The site on this target, an RNA polymerase sigma factor 70 region 4 type 2 domain-containing protein from Paenibacillus larvae, posed a problem of mixed chemistry: its helices displayed aromatic and aliphatic side chains beside charged and polar ones. The binder was a nanobody. All structures and outcomes described here are unverified model predictions, not measurements.

Target sequence: MEEQIRNDILHQAINQLKPKYRQIIIEFYFQEKPYKEIAQRLGLSQQALAQTLFRARKKLLHYFSKKWGRQTP

Starting nanobody: QVQLVETGGGLVQPGGSLRLSCTASGFNIGLYLITWYRQAPGKQRELVAVIIPLIGFINYTDSVRGRFTISRDNTKNMVYLQMNSLKPEDTAVYYCNVYGYGSWGQGTQVTVSS

A model of the two together, with the target as the first chain:
Amino acid sequence: MEEQIRNDILHQAINQLKPKYRQIIIEFYFQEKPYKEIAQRLGLSQQALAQTLFRARKKLLHYFSKKWGRQTP
Amino acid sequence: QVQLVETGGGLVQPGGSLRLSCTASGFNIGLYLITWYRQAPGKQRELVAVIIPLIGFINYTDSVRGRFTISRDNTKNMVYLQMNSLKPEDTAVYYCNVYGYGSWGQGTQVTVSS
């Protein structure tokens, strides 16, 4: 996807995340930053970061599913 | 650059099975809403199945629910559509795309005929 990625349901759902959840999702999955680097920068154990990523993905799934149901049959 | 290529189509009898593949180049398929559409002659293109691998979201149109399975291989930049219990009305050109992207590939023909 190029510089002009269209606003879509997934990006809308990412924008609904709390700033910390959104930041970690972007850093780990989209920017591919190493797990250790993110945990170290945030002062988190790797286990705490893993739990935070899991919760962020669950919230993202929740927001996406609601938007999907409203925009598609 | 950014490209999705559909493969795996063919001719099959009713009740048969096919597995379609959607191969991405130039981007990580796991970070996007990936869709399978189909278009039969004289009909509008219709949504068949969707997946967001990142969060495990999967959904299907009612006419294929229970017969088709969309999936992703975690080690590959690919999405699959497993089609079982195929019916003549499943005959179409099948396309995979990123939702909302305006450019379509060549697609892969699926023909279900007695």

Numbering is sequential along each chain and follows no antibody scheme. Each trial mutated the best design so far, called the reference. Residues belong to the binder unless identified as the target's.

Trial 1 introduced p.Ile52Pro + p.Tyr101Ile. Ile52 in CDR2 had rested against target Leu10 and Phe64, and Tyr101 in CDR3 against target Met1. Predicted affinity fell sharply, and the model could not place the variant reliably. Proline, which restricts the backbone, may have distorted CDR2.

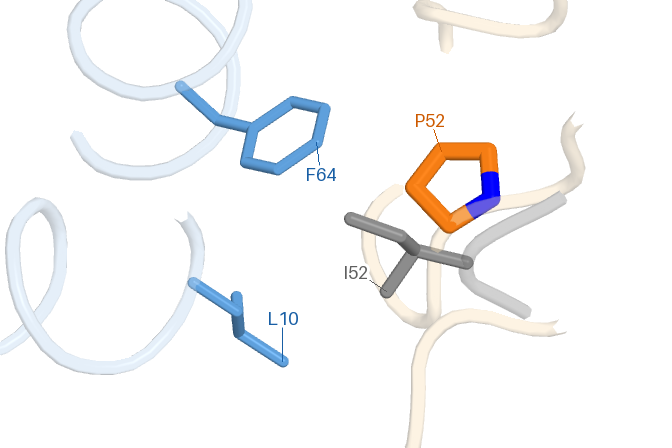
The p.Ile52Pro mutation overlaid on the reference pose near target Leu10 and Phe64, with the old side chain gray, the new one orange and target residues blue. These views use one predicted model apiece and draw its polar contacts as dashes; the discussion ignores those that don't recur across predictions.

Trial 2 tested p.Leu31Asp + p.Val98Phe. Leu31 in CDR1 had touched target Tyr29 and Phe30, whereas Val98 in CDR3 had no stable contact. The pair was strongly disfavored by the calculation. No dependable pose emerged, perhaps because burying a carboxylate against aromatic rings is costly.

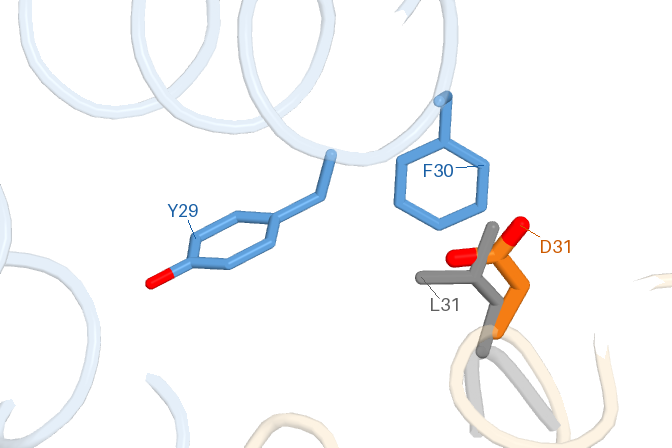
Overlay of p.Leu31Asp on the reference pose, with target Tyr29 and Phe30.

In trial 3, p.Phe27Ile + p.Tyr99Trp changed a CDR1 residue without a steady partner and a CDR3 residue lying against target Trp68. The variant ranked worse. Its placement was uncertain, leaving no contacts to explain the decline.

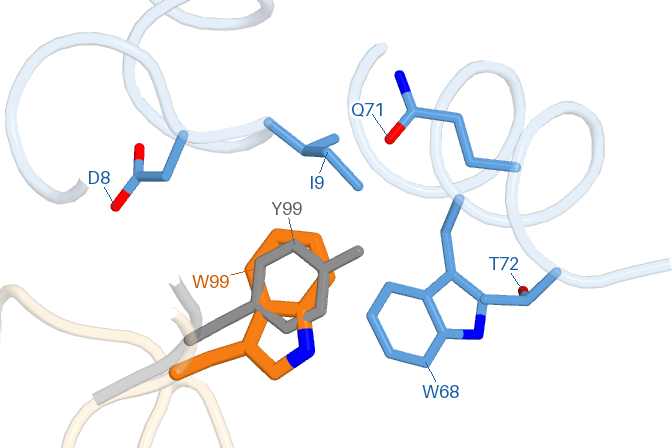
Close-up of p.Tyr99Trp with target Asp8, Ile9 and Trp68.

Trial 4 made p.Tyr99Pro + p.Gly100Tyr in CDR3, where Tyr99 had met target Trp68 and Gly100 had made no lasting contact. This was predicted to improve binding, and the variant became the reference. The pose shifted: Pro99 met target Glu3, while Tyr100 lay against target Asn7 and His11, its backbone hydrogen-bonding to that asparagine. Leu33 lost target Phe64 and Trp68, and Ile55 lost target Arg57. A stiffer loop with a new polar foothold may have outweighed these losses.

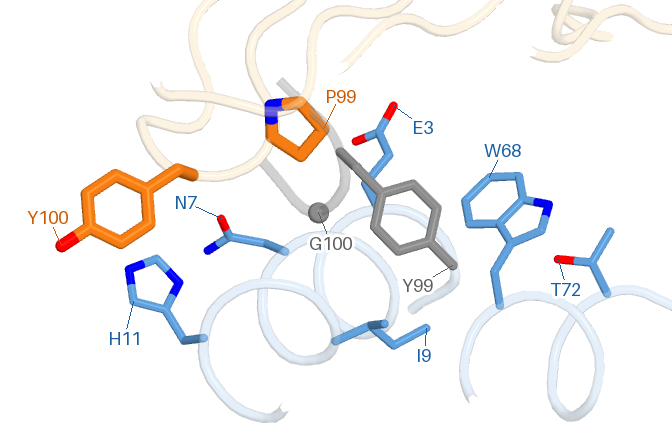
Close-up of p.Tyr99Pro + p.Gly100Tyr with target Glu3, Asn7, His11 and Trp68.

Trial 5 applied p.Leu54Glu + p.Phe57Ile to CDR2. Leu54 had contacted target Tyr29 and Arg57, and Phe57 target Leu61, Phe64 and Trp68. The design ranked far worse and had no trustworthy pose. Removing a ring from an aromatic cluster, or adding charge beside a tyrosine, could have been responsible.

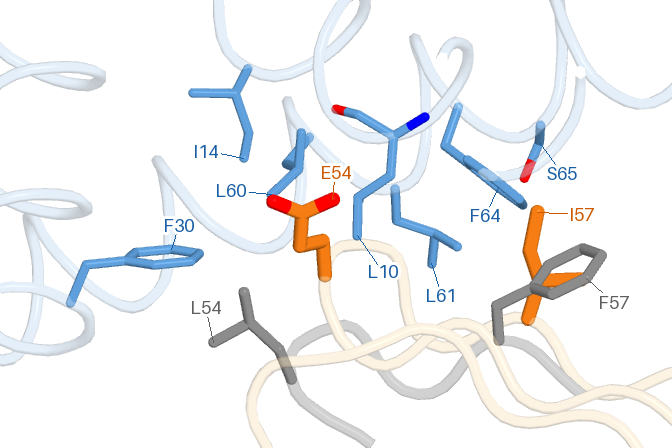
Overlay of p.Leu54Glu + p.Phe57Ile on the reference pose, with target Phe30, Leu61 and Phe64.

Trial 6 combined p.Ile55Val + p.Tyr100Phe. Ile55 in CDR2 had covered target Leu60, Leu61 and Phe64, and Tyr100 had engaged target Asn7 and His11. Predicted affinity dropped steeply. Val55 kept only the leucines and Phe100 only the histidine; Leu33 regained target Phe64, but Leu54 lost target Arg57. Two small deletions, a methyl and a hydroxyl, seemingly loosened the fit.

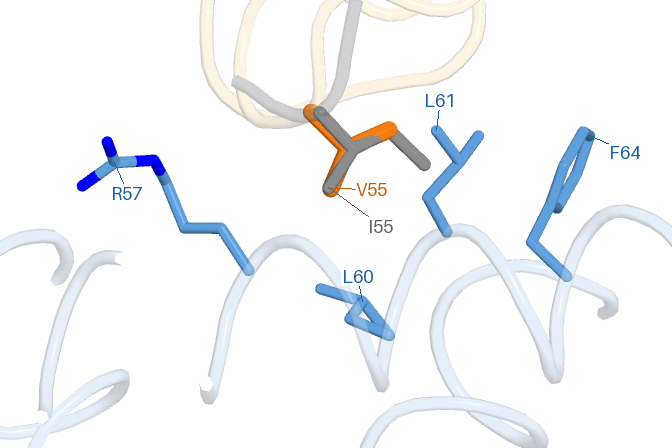
Close-up of p.Ile55Val with target Arg57, Leu60, Leu61 and Phe64.

In trial 7, p.Tyr32Phe + p.Tyr100Thr altered a CDR1 residue that grazed target Leu10 and Phe30, along with the tyrosine on target Asn7 and His11. The calculation strongly disfavored the result. Thr100 hydrogen-bonded to the asparagine but lost the packing, Phe32 had no steady contact, and Leu54 left target Arg57. That hydrogen bond was apparently insufficient to offset the losses.

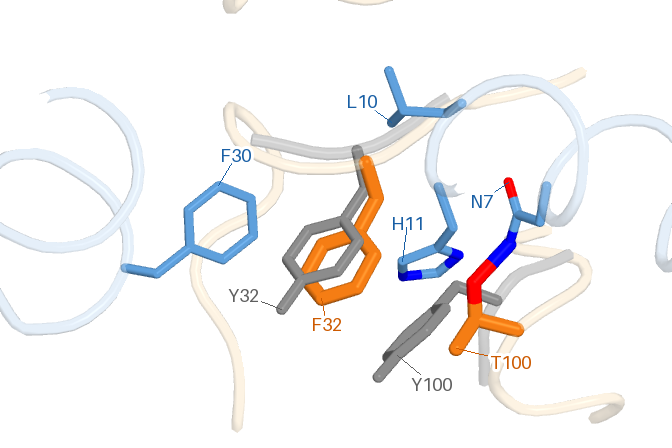
Close-up of p.Tyr32Phe + p.Tyr100Thr with target Asn7, Leu10, His11 and Phe30.

Trial 8 examined p.Tyr32Asn + p.Leu54Ala. Tyr32 had brushed target Leu10 and Phe30, and Leu54 had leaned on target Tyr29 and Arg57. The variant ranked better and was carried forward. Asn32 had no stable partner, and Ala54 retained only the tyrosine. Elsewhere, Leu31 reached target Leu60, framework Tyr37 hydrogen-bonded to target Arg6, and Ile55 exchanged target Phe64 for Arg57. Reduced bulk may have let neighboring residues settle against the helices.

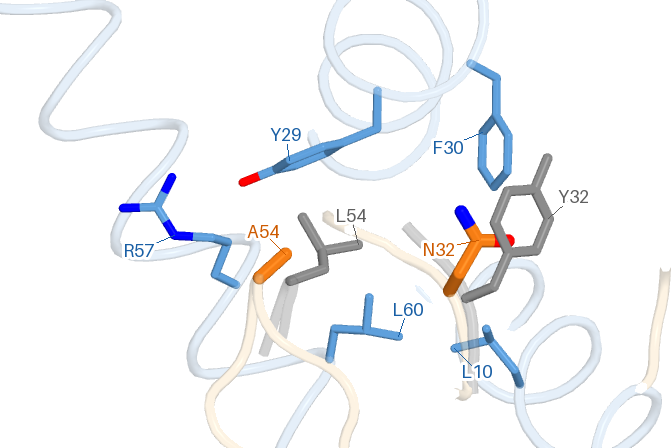
Close-up of p.Tyr32Asn + p.Leu54Ala with target Leu10, Tyr29, Phe30 and Arg57.

Trial 9 introduced p.Leu31Arg + p.Phe57Trp. Leu31 had adjoined target Tyr29, Phe30 and Leu60, and Phe57 target Leu61, Phe64, Ser65 and Trp68. These mutations were predicted to impair binding severely, and no reliable complex was obtained. Charge probably suited the nonpolar patch at position 31 poorly, and the larger indole may also have fitted badly.

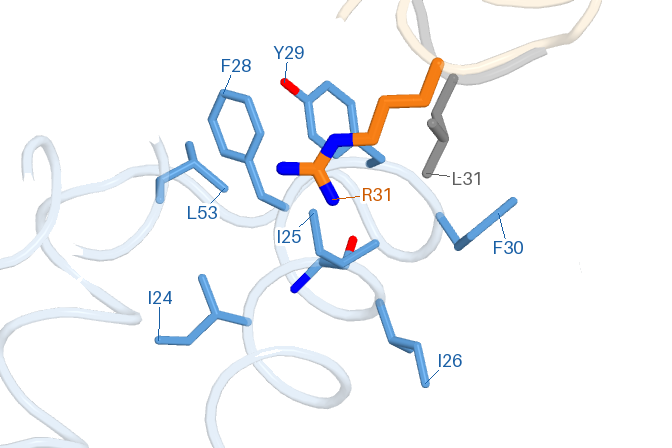
Overlay of p.Leu31Arg on the reference pose, with target Ile25, Tyr29 and Phe30.

Trial 10 made p.Leu33Val + p.Ile52Val. Leu33 in CDR1 had by then come to lie on target Arg6, and Ile52 on target Phe64. Predicted affinity rose, making this the new reference. Val33 contacted target Leu10 and Phe64, and Val52 kept the latter. Leu31 gained target Leu10, and Ile55 recovered target Phe64. Together, the shorter side chains plausibly allowed closer hydrophobic packing.

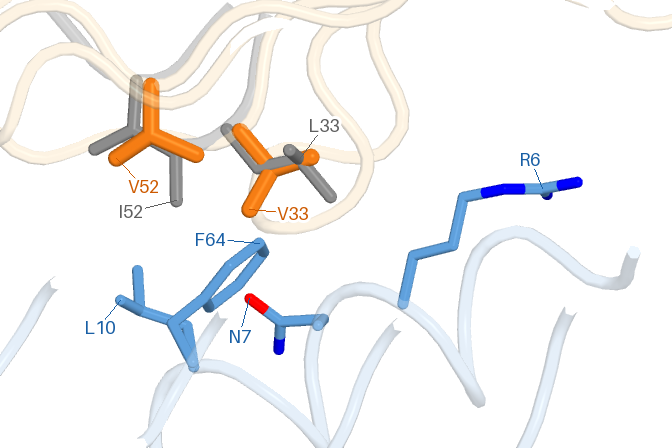
Close-up of p.Leu33Val + p.Ile52Val with target Arg6, Asn7, Leu10 and Phe64.

In trial 11, p.Val33Phe + p.Ala54Asp replaced the valine on target Leu10 and Phe64 and the alanine on target Tyr29. The variant ranked much worse and could not be positioned with confidence. Crowding at position 33 was one possible cause, and another acidic residue at position 54 was a second.

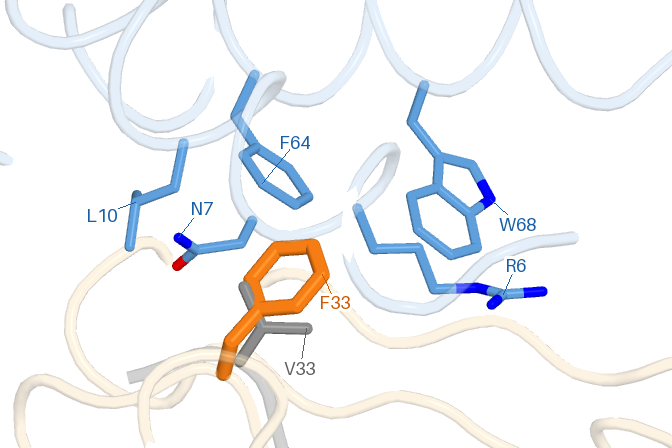
Overlay of p.Val33Phe on the reference pose, with target Leu10, Phe64 and Trp68.

Trial 12 tested p.Pro53Ala + p.Ala54Leu in CDR2. Pro53 had lacked a steady contact, and Ala54 had touched target Tyr29. Predicted affinity was essentially unchanged, so the reference stayed. Ala53 remained unengaged, Leu54 added target Phe30, Val52 reached target Leu10, and Pro99 met target Asn7 through packing and a backbone hydrogen bond. However, Leu31, Ile55 and Tyr100 lost target Leu10, Arg57 and Asn7, respectively. Gains and losses appeared to cancel.

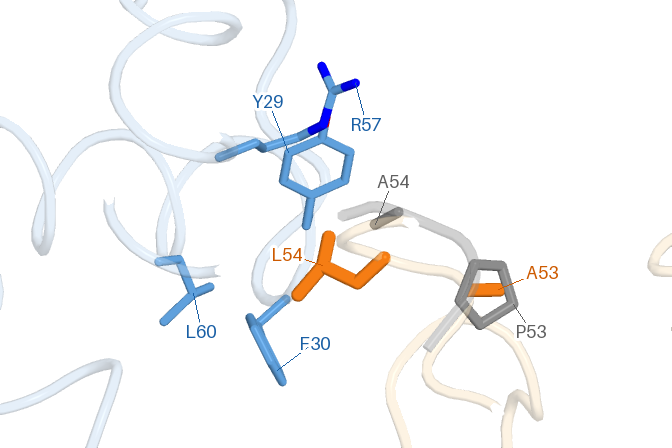
Close-up of p.Pro53Ala + p.Ala54Leu with target Tyr29, Phe30, Arg57 and Leu60.

Trial 13 applied p.Ile55Tyr + p.Pro99Tyr. Ile55 had nestled among target Arg57, Leu60, Leu61 and Phe64, and Pro99 had sat on target Glu3. A large fall in affinity was predicted, with no credible pose. Tyr55 may have been too bulky, or CDR3 may have depended on proline for its revised shape.

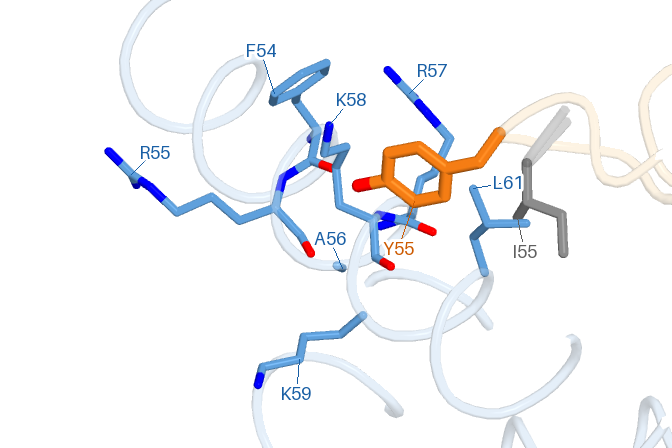
Overlay of p.Ile55Tyr on the reference pose, with target Arg57, Lys58 and Leu61.

Trial 14 combined p.Val33Leu + p.Tyr100Lys. Val33 had contacted target Leu10 and Phe64, and Tyr100 target Asn7 and His11. The variant ranked about level with the reference, which was retained. Leu33 moved to target Arg6 and Trp68, Lys100 only skimmed target Asn7 and Phe30, and Leu31 lost target Leu10. The contacts did not explain this tolerance, but tyrosine was evidently not essential at position 100.

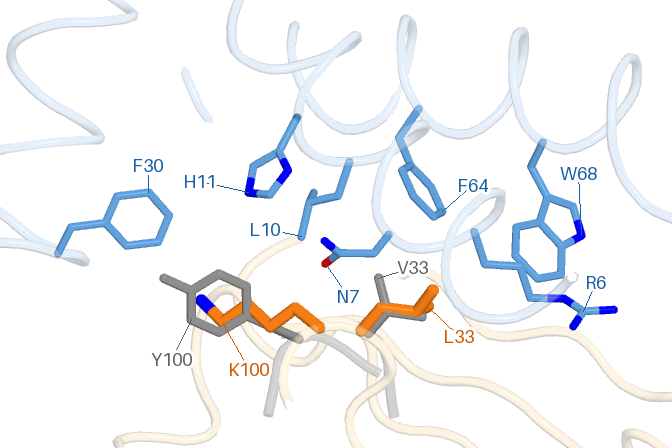
Close-up of p.Val33Leu + p.Tyr100Lys with target Arg6, Asn7, Leu10, His11 and Trp68.

In trial 15, p.Val52Ile + p.Ala54Gly changed the residues on target Phe64 and Tyr29, respectively. The pair was heavily disfavored by the calculation and gave no convincing pose. Because earlier references had accommodated Ile52, suspicion fell more on glycine, which offers no side chain and adds flexibility, though neither mutation was tested alone.

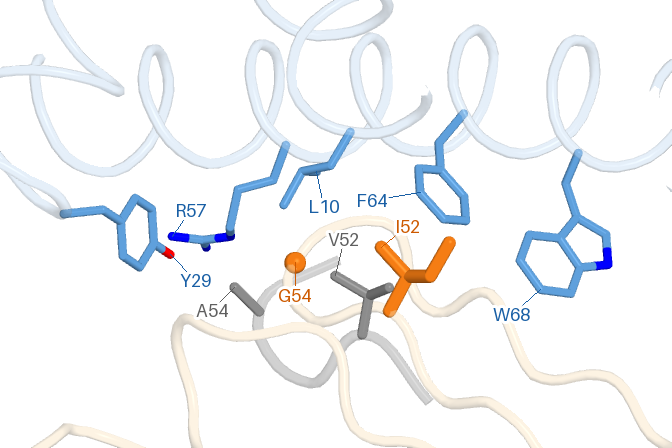
Overlay of p.Val52Ile + p.Ala54Gly on the reference pose, with target Tyr29 and Phe64.

Trial 16 examined p.Phe57Ile + p.Pro99Leu. Phe57 had spanned target Leu61, Phe64, Ser65 and Trp68, and Pro99 had touched target Glu3. Predicted affinity fell markedly, and the binding mode was unresolved. Isoleucine likely could not replace the flat ring, and losing proline may have relaxed CDR3.

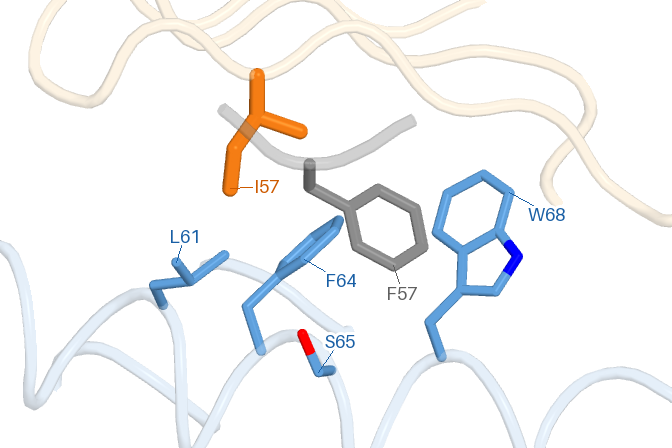
Close-up of p.Phe57Ile with target Leu61, Phe64, Ser65 and Trp68.

Trial 17 made p.Val50Tyr + p.Phe57Leu, at a CDR2 valine on target Trp68 and the phenylalanine sharing that partner. The design ranked far worse, lacking any well-supported pose. A ring at position 50 apparently did not compensate for one removed at 57, and may itself have crowded the tryptophan.

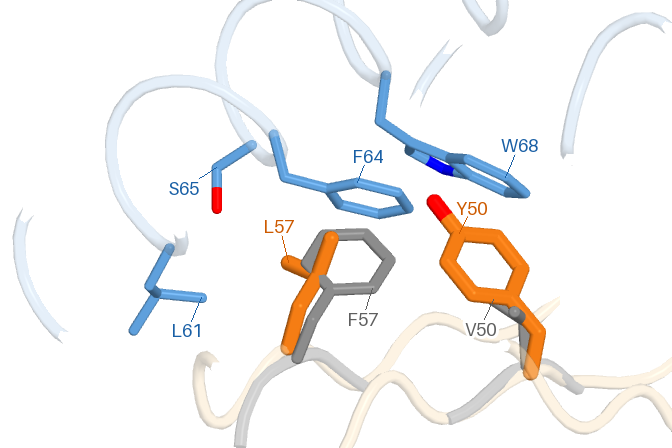
Overlay of p.Val50Tyr + p.Phe57Leu on the reference pose, with target Leu61, Phe64 and Trp68.

Trial 18 introduced p.Thr35Gln + p.Val52Lys. Thr35 in CDR1 had lightly touched target Arg6, and Val52 had rested on target Phe64. The change was predicted to impair binding greatly, and the model found no secure placement. Burying a lysine charge against the hydrophobic surface was a plausible cause.

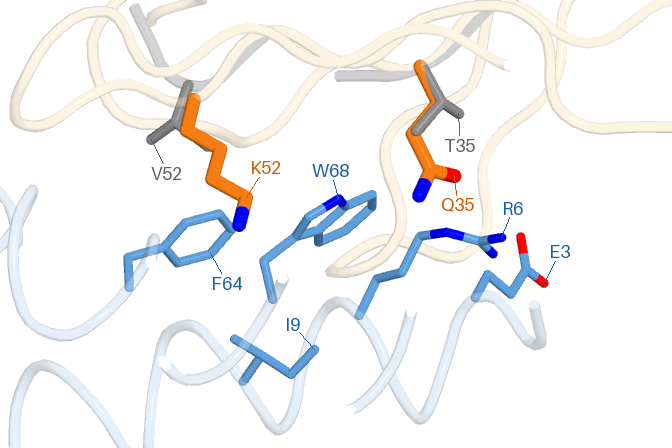
Overlay of p.Thr35Gln + p.Val52Lys on the reference pose, with target Arg6, Phe64 and Trp68.

Trial 19 tested p.Asn59Ile + p.Asn97Arg. Asn59 in CDR2 had made marginal contact with target Trp68, as had Asn97 in CDR3 with target Glu3. Predicted affinity fell sharply. Although both mutations looked chemically complementary, no reliable pose resulted, and the slight original contacts did not explain why.

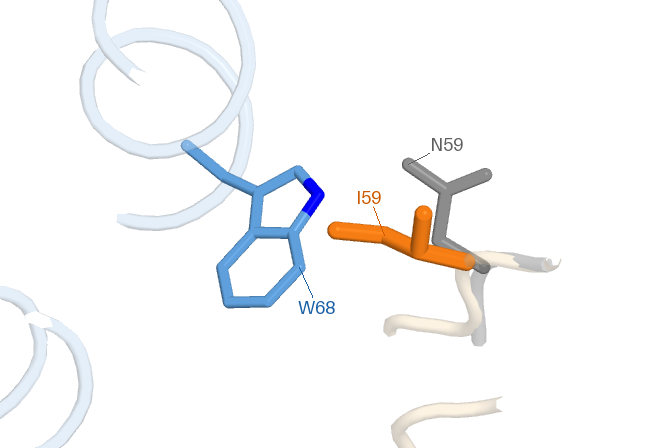
Overlay of p.Asn59Ile on the reference pose, with target Trp68.

The best design overall came from trial 10 and carried p.Tyr32Asn + p.Leu33Val + p.Ile52Val + p.Leu54Ala + p.Tyr99Pro + p.Gly100Tyr. It ranked far better than the starting nanobody, with a moderately confident predicted interface.

Final nanobody: QVQLVETGGGLVQPGGSLRLSCTASGFNIGLNVITWYRQAPGKQRELVAVIVPAIGFINYTDSVRGRFTISRDNTKNMVYLQMNSLKPEDTAVYYCNVPYYGSWGQGTQVTVSS

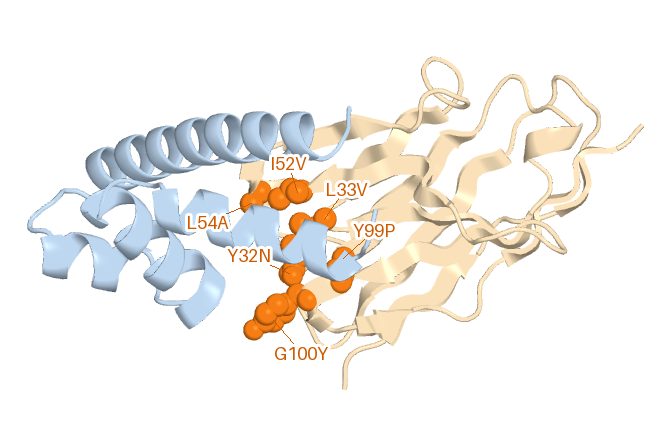
The whole final complex, with the target pale blue, the binder pale orange and side chains differing from the start as orange spheres.

Since mutations always came in pairs, preferences at single positions remained inferences. The predictions favored a closely fitted hydrophobic center: Leu31 on target Leu10, Tyr29, Phe30 and Leu60; Ile55 on target Arg57, Leu60, Leu61 and Phe64; and Phe57 on target Leu61, Phe64, Ser65 and Trp68. Compact aliphatic residues suited positions 33, 50 and 52, facing target Leu10, Phe64 and Trp68, while alanine or leucine served at 54 beside target Tyr29. At the polar edge, the calculation favored Pro99 on target Glu3 together with Tyr100 on target Asn7 and His11, although one variant tolerated Lys100. Framework Tyr37, Leu47 and Trp104 added contacts with target Arg6, Trp68 and Glu3. The predictions argued against charge at positions 31, 52 and 54, aromatic rings at 33, 50 and 55, proline at 52, glycine at 54, and the tested replacements of Ile55, Phe57 and Pro99.